Reshaping a Nanobody Against a NifU Domain

The surface this nanobody covers is a set of beta strands, bordered by loops and a helical stretch, on a nitrogen-fixing NifU domain protein from Geobacteraceae. Every structure and every effect on binding described here is a computed estimate, and none has been measured.

The target sequence: MAELFSTKIWDHARNPRNRGFLKDADVLVQAGDPDKGDALLYLLKIEAEQVLDARFLARGSATAVAASSVATELAIGKSLDEVLAIRHGAIAAALGGLPEDKMHCCQMAVSALHAAVQQYRGTAEEADTRLATGLGARG

The starting nanobody: EVQLVESGGGVVQPGGSLRLSCVASRIDLASGFVAWYRQTPGNQRDWLATIAPFFEPVYADSVKGRFTVSRDNAKNTVYLQMNSLRPEDTALYYCRDASRRYWGQGTLVTVSS

Predicted starting complex, target first:
């Protein structure tokens, strides 16, 4: 069924933007499990509370690749608060819609972006707490 | 507390091999993201390689084909196998939990006649 996906899904799946590894990323986040389906690795370079660069690796479906391609495009140039405001519907819309049984790829991509921001902020808060108080950091 | 410990450094002749180890307490390195770096005096730390749980390791061009990252889940250890060593590989080598911004003390590798 070659016609189940939009031309935008096929474009992003076959010509993914920002696929690859990002050395010196400030945060790396993994989502999914290749034994159960798709697995994603998102890498963000963050400076001054903004996403300077974003890259991804993915193992799995064409829709996981396409969703990640769009997710990284939406994130680059945004503040961390703007990234946290990204919803899976924005990714789905940029792809021209997805079959209902594939919508979870957009949800996973957004969850990975949000997790990356939260992990980055948690690590920075942990470091600041150690310097300021001399006490152990939160988890 | 989380502690990363590098070991396996030493003095080796050009063309020789060394295997570095990265062991962590209090976190599961075998399922985490581990990166190797090196540094010479007066220079920035250079990224060398990264290993992730479900993805093939990635290498800097300068070490591709000579260095290999692997892990041993049972020992909570990540290794850097360094082959065909050159004098320019002389440096202090670090592992880092790639999801954190913390560095260890490093292990010194000296490649000299």
């Amino acid at each position: 069924m070659a016609e189940l996906f939009s031309t935008k899904i096929w474009d992003h799946a076959r010509n993914p933007r920002n696929r690859g590894f990002l050395k010196d990323a400030d945060v790396l986040v993994q989502a999914g499990d290749p034994d159960k389906g798709d697995a994603l690795l998102y890498l963000l370079k963050i400076e001054a509370e903004q996403v300077l660069d974003a890259r991804f690796l993915a193992r799995g479906s064409a829709t996981a690749v396409a969703a990640s391609s769009v997710a990284t495009e939406l994130a680059i140039g945004k503040s961390l608060d703007e990234v946290l405001a990204i919803r899976h519907g924005a990714i789905a819309a940029a792809l021209g819609g997805l079959p209902e049984d594939k919508m979870h790829c957009c949800q996973m991509a957004v969850s990975a972006l949000h997790a990356a921001v939260q992990q980055y902020r948690g690590t920075a808060e942990e470091a600041d707490t150690r310097l300021a108080t001399g006490l152990g950091a939160r988890g | 507390e989380v502690q990363l410990v590098e070991s396996g450094g030493g003095v080796v002749q050009p063309g020789g091999s060394l295997r570095l180890s990265c062991v962590a307490s209090r976190i599961d390195l075998a399922s985490g993201f581990v990166a190797w770096y090196r540094q010479t005096p007066g220079n920035q730390r250079d990224w060398l390689a990264t290993i992730a749980p479900f993805f093939e390791p990635v290498y800097a061009d300068s070490v591709k084909g000579r260095f290999t990252v692997s892990r041993d889940n049972a020992k909570n250890t990540v290794y850097l196998q360094m082959n065909s060593l050159r004098p320019e590989d002389t440096a202090l080598y670090y592992c880092r939990d790639a999801s954190r911004r913390y560095w260890g003390q490093g292990t010194l590798v000296t490649v000299s006649s």

Positions are numbered sequentially along each chain, without an antibody numbering scheme. Each trial modifies the reference, the best design so far, and is compared with it.

What happens with F to E at position 54 in the binder's CDR2, together with R to G at position 100 in CDR3? Prediction: the modelled interaction gets weaker, and the reference stays. F54 lay against target Q30 and P34, its backbone hydrogen bonded to target R59, while R100 had no stable partner. The variant cannot be placed reliably. Trading a ring for a charge may be costly, but the two substitutions cannot be separated.

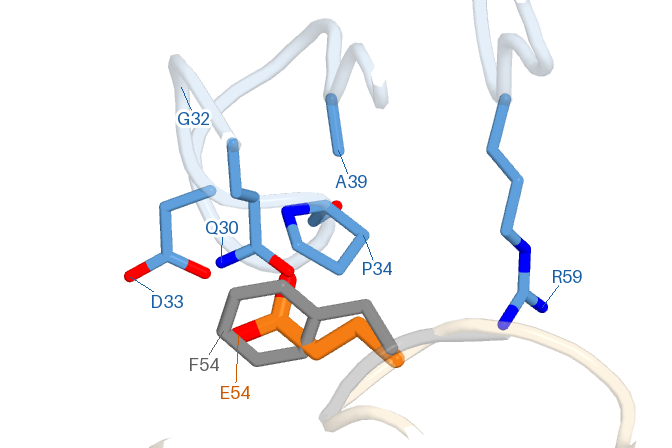
F to E at position 54, overlaid on the reference pose near target Q30, P34 and R59, with the old side chain gray, the new one orange and the target blue. Throughout, dashed lines are the polar contacts of just the one model drawn; a bond that most other predictions lack is treated as absent in the text.

What about R to N at position 101 in CDR3? Prediction: the effect is negative, so the substitution is dropped. Binder R101 only grazed target Y120, yet with asparagine the nanobody's placement becomes uncertain. Such a marginal contact does not explain the result.

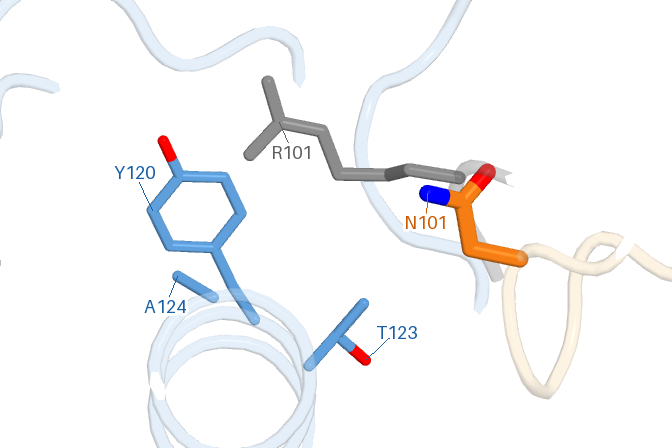
R to N at position 101, overlaid on the reference pose beside target Y120, T123 and A124.

How does F to S at position 33 in CDR1 fare? Prediction: the modelled interface improves, and this becomes the reference. The phenylalanine rested on target L28, Q30 and L41, whereas serine hydrogen bonds to Q30. The backbone of binder S31 also bonds to Q30, binder A52 reaches target L41, and binder F54 exchanges target Q30 for D33. Removing the bulky ring plausibly lets its neighbors settle onto the strands.

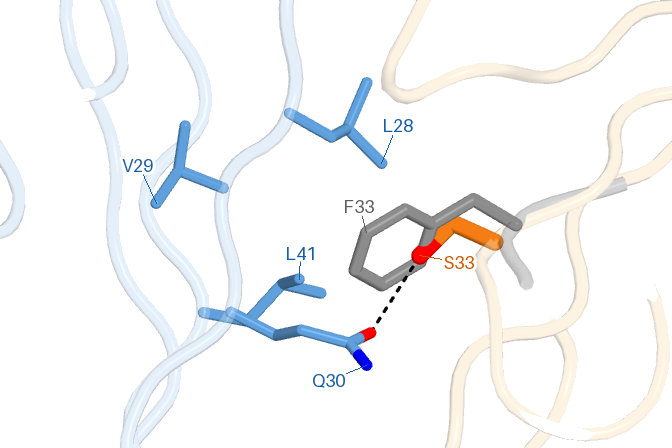
F to S at position 33, with target L28, Q30 and L41.

What does G to A at position 32 in CDR1 do? Prediction: the modelled interaction is about the same, and glycine stays. Either residue merely brushes target Q30. Binder S33 gains contact with target L28 while binder S99 loses a hydrogen bond to that residue's backbone, changes that may offset each other.

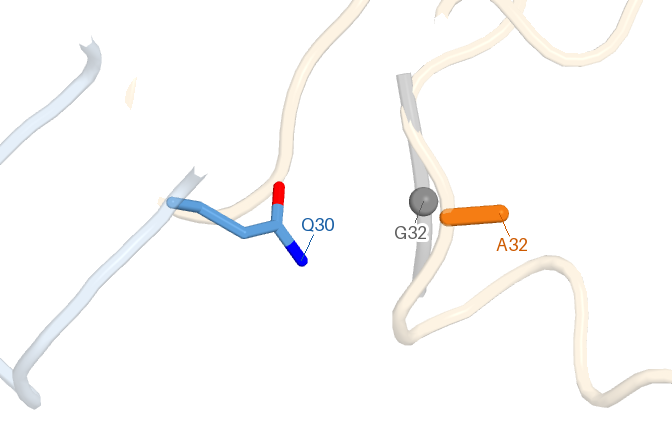
G to A at position 32, next to target Q30.

What follows from A to I at position 98 and Y to R at position 102, both in CDR3? Prediction: computed affinity decreases, and neither is kept. Binder A98 sat against target L28, joined to it by a backbone hydrogen bond. Binder Y102 bonded to target E126 and leaned on R130. The variant has no dependable placement. Branched isoleucine might crowd the backbone pairing, or arginine might be repelled by target R130.

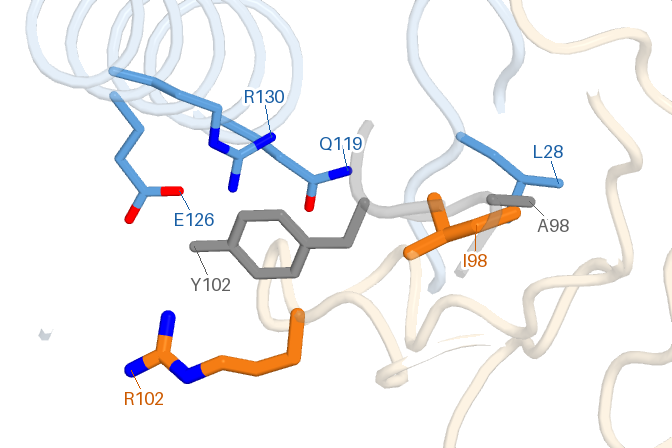
A to I at position 98 and Y to R at position 102, with target L28, E126 and R130.

How about S to T at position 31 in CDR1, with F to V at position 54? Prediction: the modelled interface deteriorates, leaving the reference in place. Binder S31 made a backbone bond to target Q30, and F54 touched target D33 and P34 and bonded to R59. No convincing arrangement emerges for the variant. Valine may be too short to replace the ring, though the threonine could also be responsible.

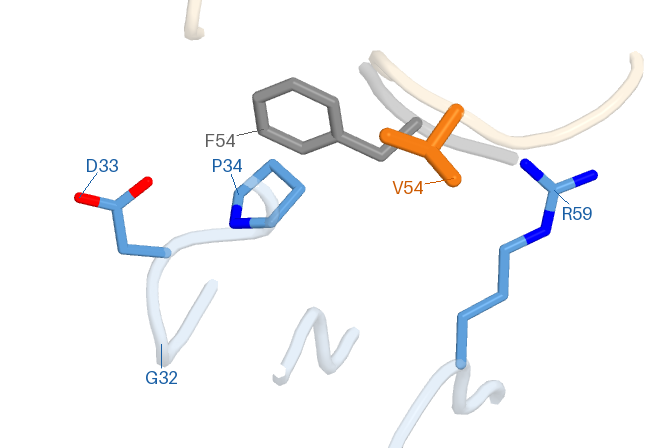
F to V at position 54, near target D33, P34 and R59.

What comes of R to Y at position 100 and R to H at position 101? Prediction: the effect is strongly negative, and both arginines stay. Binder R100 only skimmed target T123, but R101 now lay along target Y120, T123 and A124. Rigid rings may suit this helical edge less well than flexible chains, but the variant's position is too uncertain to tell.

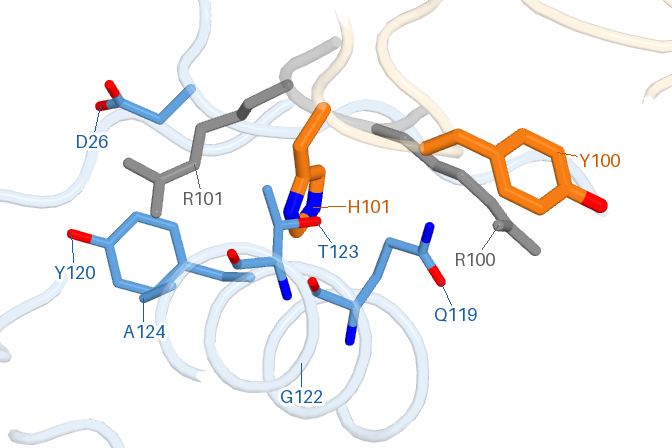
R to Y at position 100 and R to H at position 101, overlaid on the reference pose near target Y120, T123 and A124.

What is the effect of F to W at position 54 and V to H at position 58, both in CDR2? Prediction: the modelled interaction gets much stronger, and both enter the reference. Tryptophan keeps the contact with target P34 and the backbone bond to R59, leaves D33, and spreads onto Q30 and A39. Histidine rests on target F21, as valine did. Binder W47 gains target D24, and binder S33 swaps its bond to Q30 for contact with L28. The broader ring is a plausible contributor, but this trial cannot divide the credit.

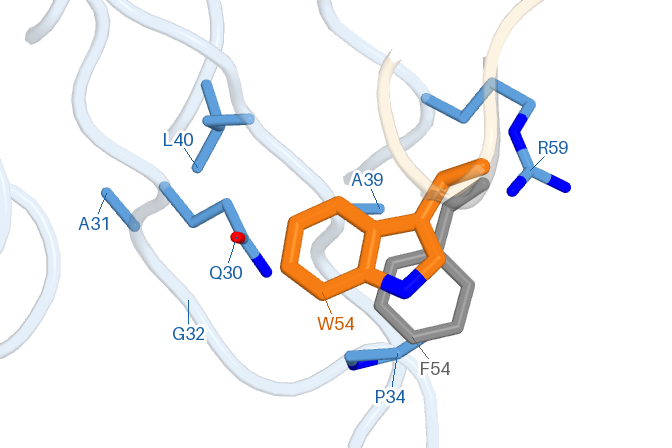
F to W at position 54, among target Q30, P34, A39 and R59.

And A to L at position 52 with P to I at position 53, also in CDR2? Prediction: computed affinity increases, so the pair is carried forward. Leucine retains alanine's contact with target L41 and extends to F21. Isoleucine retains proline's contact with target Q30 and adds L41, which binder W54 now touches too. Binder S99 trades its bond to target L28 for one to Q119, and binder R101 reaches target D26. Together, the larger nonpolar side chains probably bury L41 more fully.

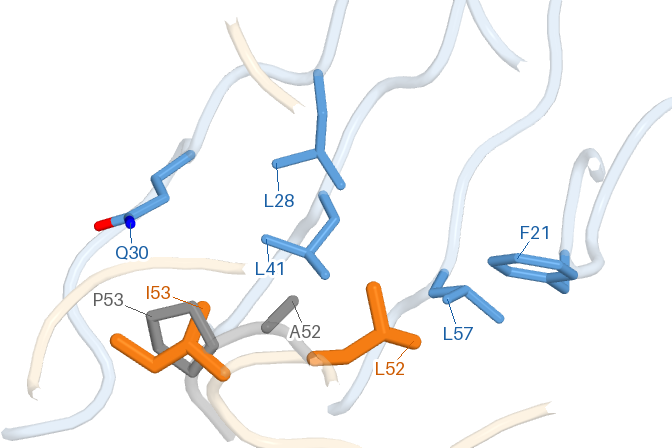
A to L at position 52 and P to I at position 53, with target F21, Q30 and L41.

What happens with W to F at position 54 alone? Prediction: the modelled interface deteriorates sharply, and tryptophan stays. W54 spanned target Q30, P34, A39, L40 and L41. Phenylalanine touches D33 and P34, although the backbone bond to R59 survives. Binder I53 loses target L41, and binder S31 and A98 lose their backbone bonds. This isolates tryptophan's contribution in the current design, and suggests that its breadth also steadies neighboring contacts.

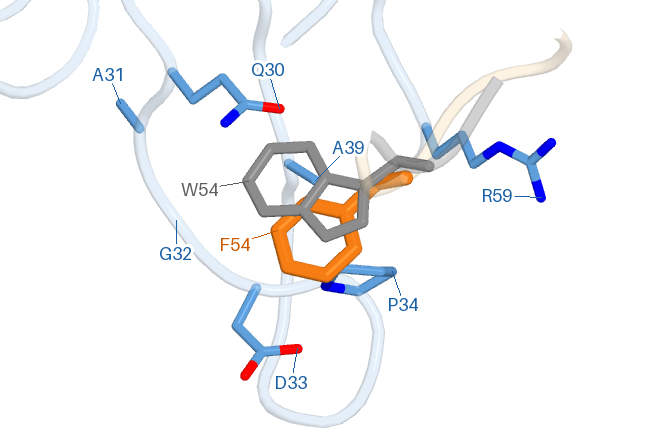
W to F at position 54, with target Q30, D33, P34 and A39.

How does T to L at position 50 in CDR2 turn out? Prediction: the modelled interaction gets much weaker, so threonine remains. Leucine keeps threonine's contact with target F21 and adds L28, but the nanobody shifts. Binder L52 leaves F21, framework Y37 stops resting on target D24, and binder S31 loses its bond to target Q30, although binder S33 gains one. The extra bulk seems to push the partners out of register.

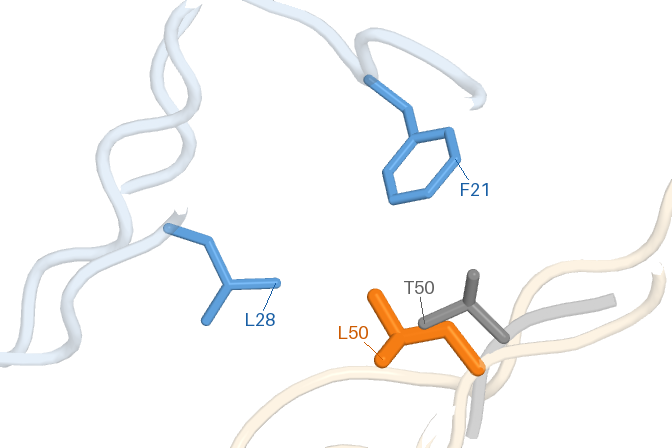
T to L at position 50, beside target F21 and L28.

What does R to G at position 101 change? Prediction: computed affinity is essentially unchanged, and the reference keeps arginine. R101 lay on target D26, Y120 and T123, while glycine hardly meets T123. Binder A98 also loses its hold on target L28. These contacts appear dispensable here, so the earlier result with asparagine, in a different design, cannot simply mean that arginine is required.

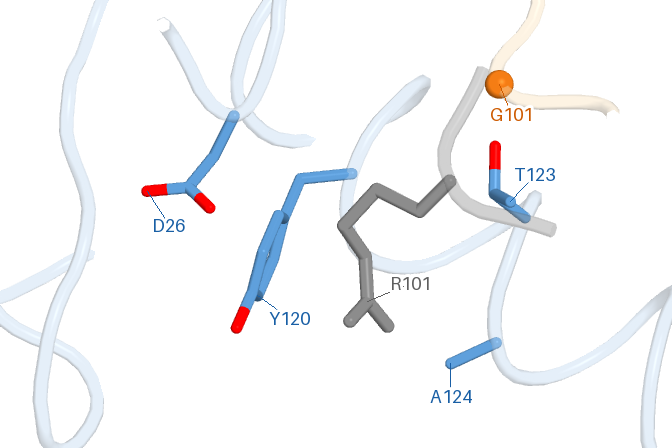
R to G at position 101, near target D26, Y120 and T123.

What about F to V at position 55 in CDR2, plus R to F at position 101? Prediction: the effect is strongly negative, and neither is adopted. Binder F55 covered target L41, L57, A58 and R59, of which valine retains only L57. Binder W54 leaves target Q30 and picks up L57 through R59. F101 touches and makes a backbone bond to target T123, without arginine's reach to D26 and Y120. Since losing R101 was tolerated, position 55 is the likelier cause, though it is not isolated.

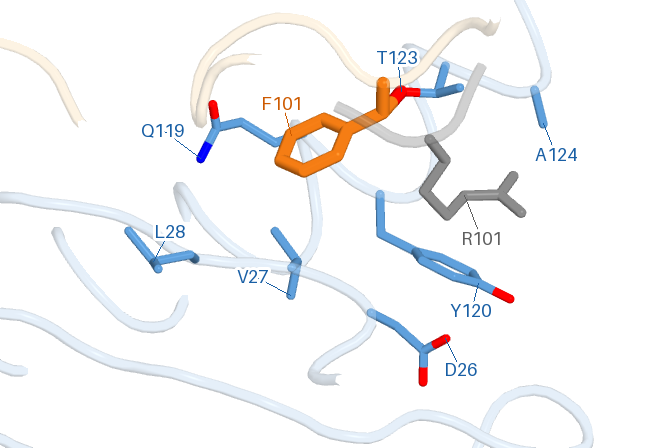
R to F at position 101, with target D26, Y120 and T123.

How do S to G at position 31 and F to Y at position 55 fare together? Prediction: computed affinity decreases steeply, and the reference stands. Glycine loses serine's backbone bond to target Q30. Tyrosine, like valine, holds only target L57, while binder W54 picks up target A58 and R59 and hydrogen bonds to Q30 instead of resting on it. The added hydroxyl may fit this largely nonpolar patch poorly, or glycine may loosen CDR1.

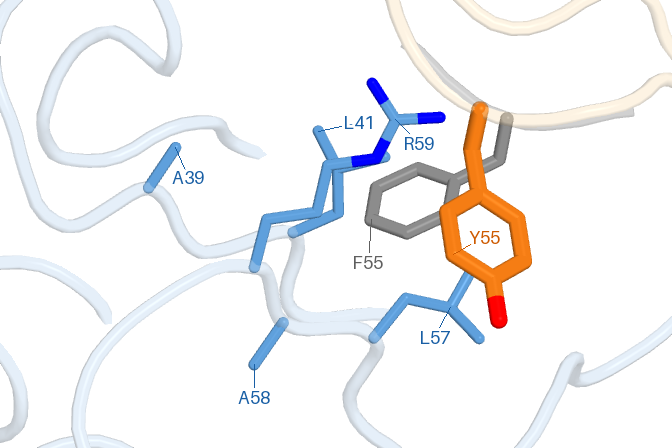
F to Y at position 55, near target L41, L57, A58 and R59.

What results from W to T at position 54? Prediction: the modelled interaction gets far weaker, and tryptophan is retained. In place of the ring's broad coverage, threonine makes only glancing contact with target Q30, A39 and R59. Binder F55 spreads onto target A39 and L40, but binder I53 loses L41 and binder S31 loses its bond to Q30. A small side chain apparently leaves too much of this surface uncovered.

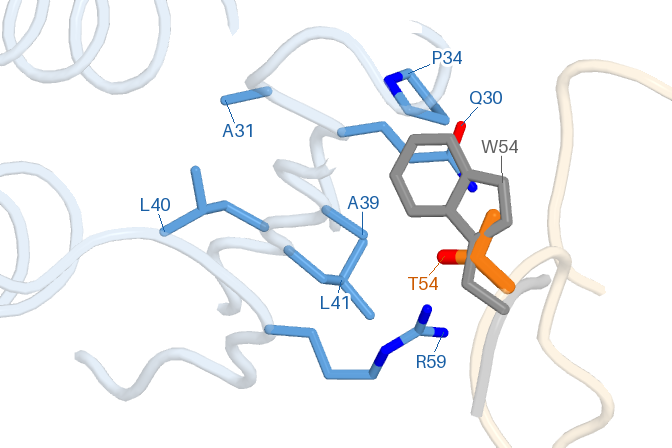
W to T at position 54, with target Q30, P34, A39 and R59.

The best design overall, far ahead of the start in predicted affinity, combines F to S at position 33, A to L at 52, P to I at 53, F to W at 54 and V to H at 58. Its modelled interface is a confident one.

Its sequence: EVQLVESGGGVVQPGGSLRLSCVASRIDLASGSVAWYRQTPGNQRDWLATILIWFEPHYADSVKGRFTVSRDNAKNTVYLQMNSLRPEDTALYYCRDASRRYWGQGTLVTVSS

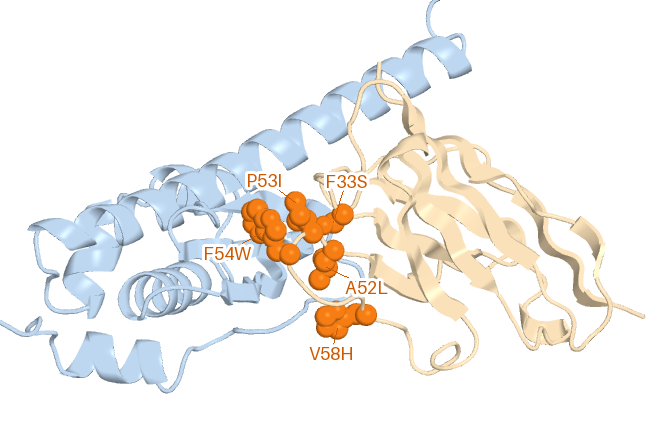
The final complex, with the target pale blue, the binder pale orange and side chains that differ from the start as orange spheres.

For this target, the predictions favor a nonpolar CDR2 gathered around target L41. The clearest preference is tryptophan at binder position 54, stretching from target Q30 and P34 to L41. Beside it, they favor phenylalanine at 55 over target L57 through R59, and the aliphatic pair L52 and I53, which was tested only together. Target F21 is covered by binder W47, T50, L52 and H58, though histidine's own contribution is unknown.

Around this core, the predictions favor small residues, serine at binder position 33 and threonine at 50. Backbone hydrogen bonds from binder S31 to target Q30 and from binder A98 to target L28 accompany the best design, while the contacts of binder R101 appear optional. They argue against shrinking position 54, adding bulk at 33 or 50, and placing asparagine at 101. Valine or tyrosine at 55 is also best avoided, although that evidence comes from paired substitutions.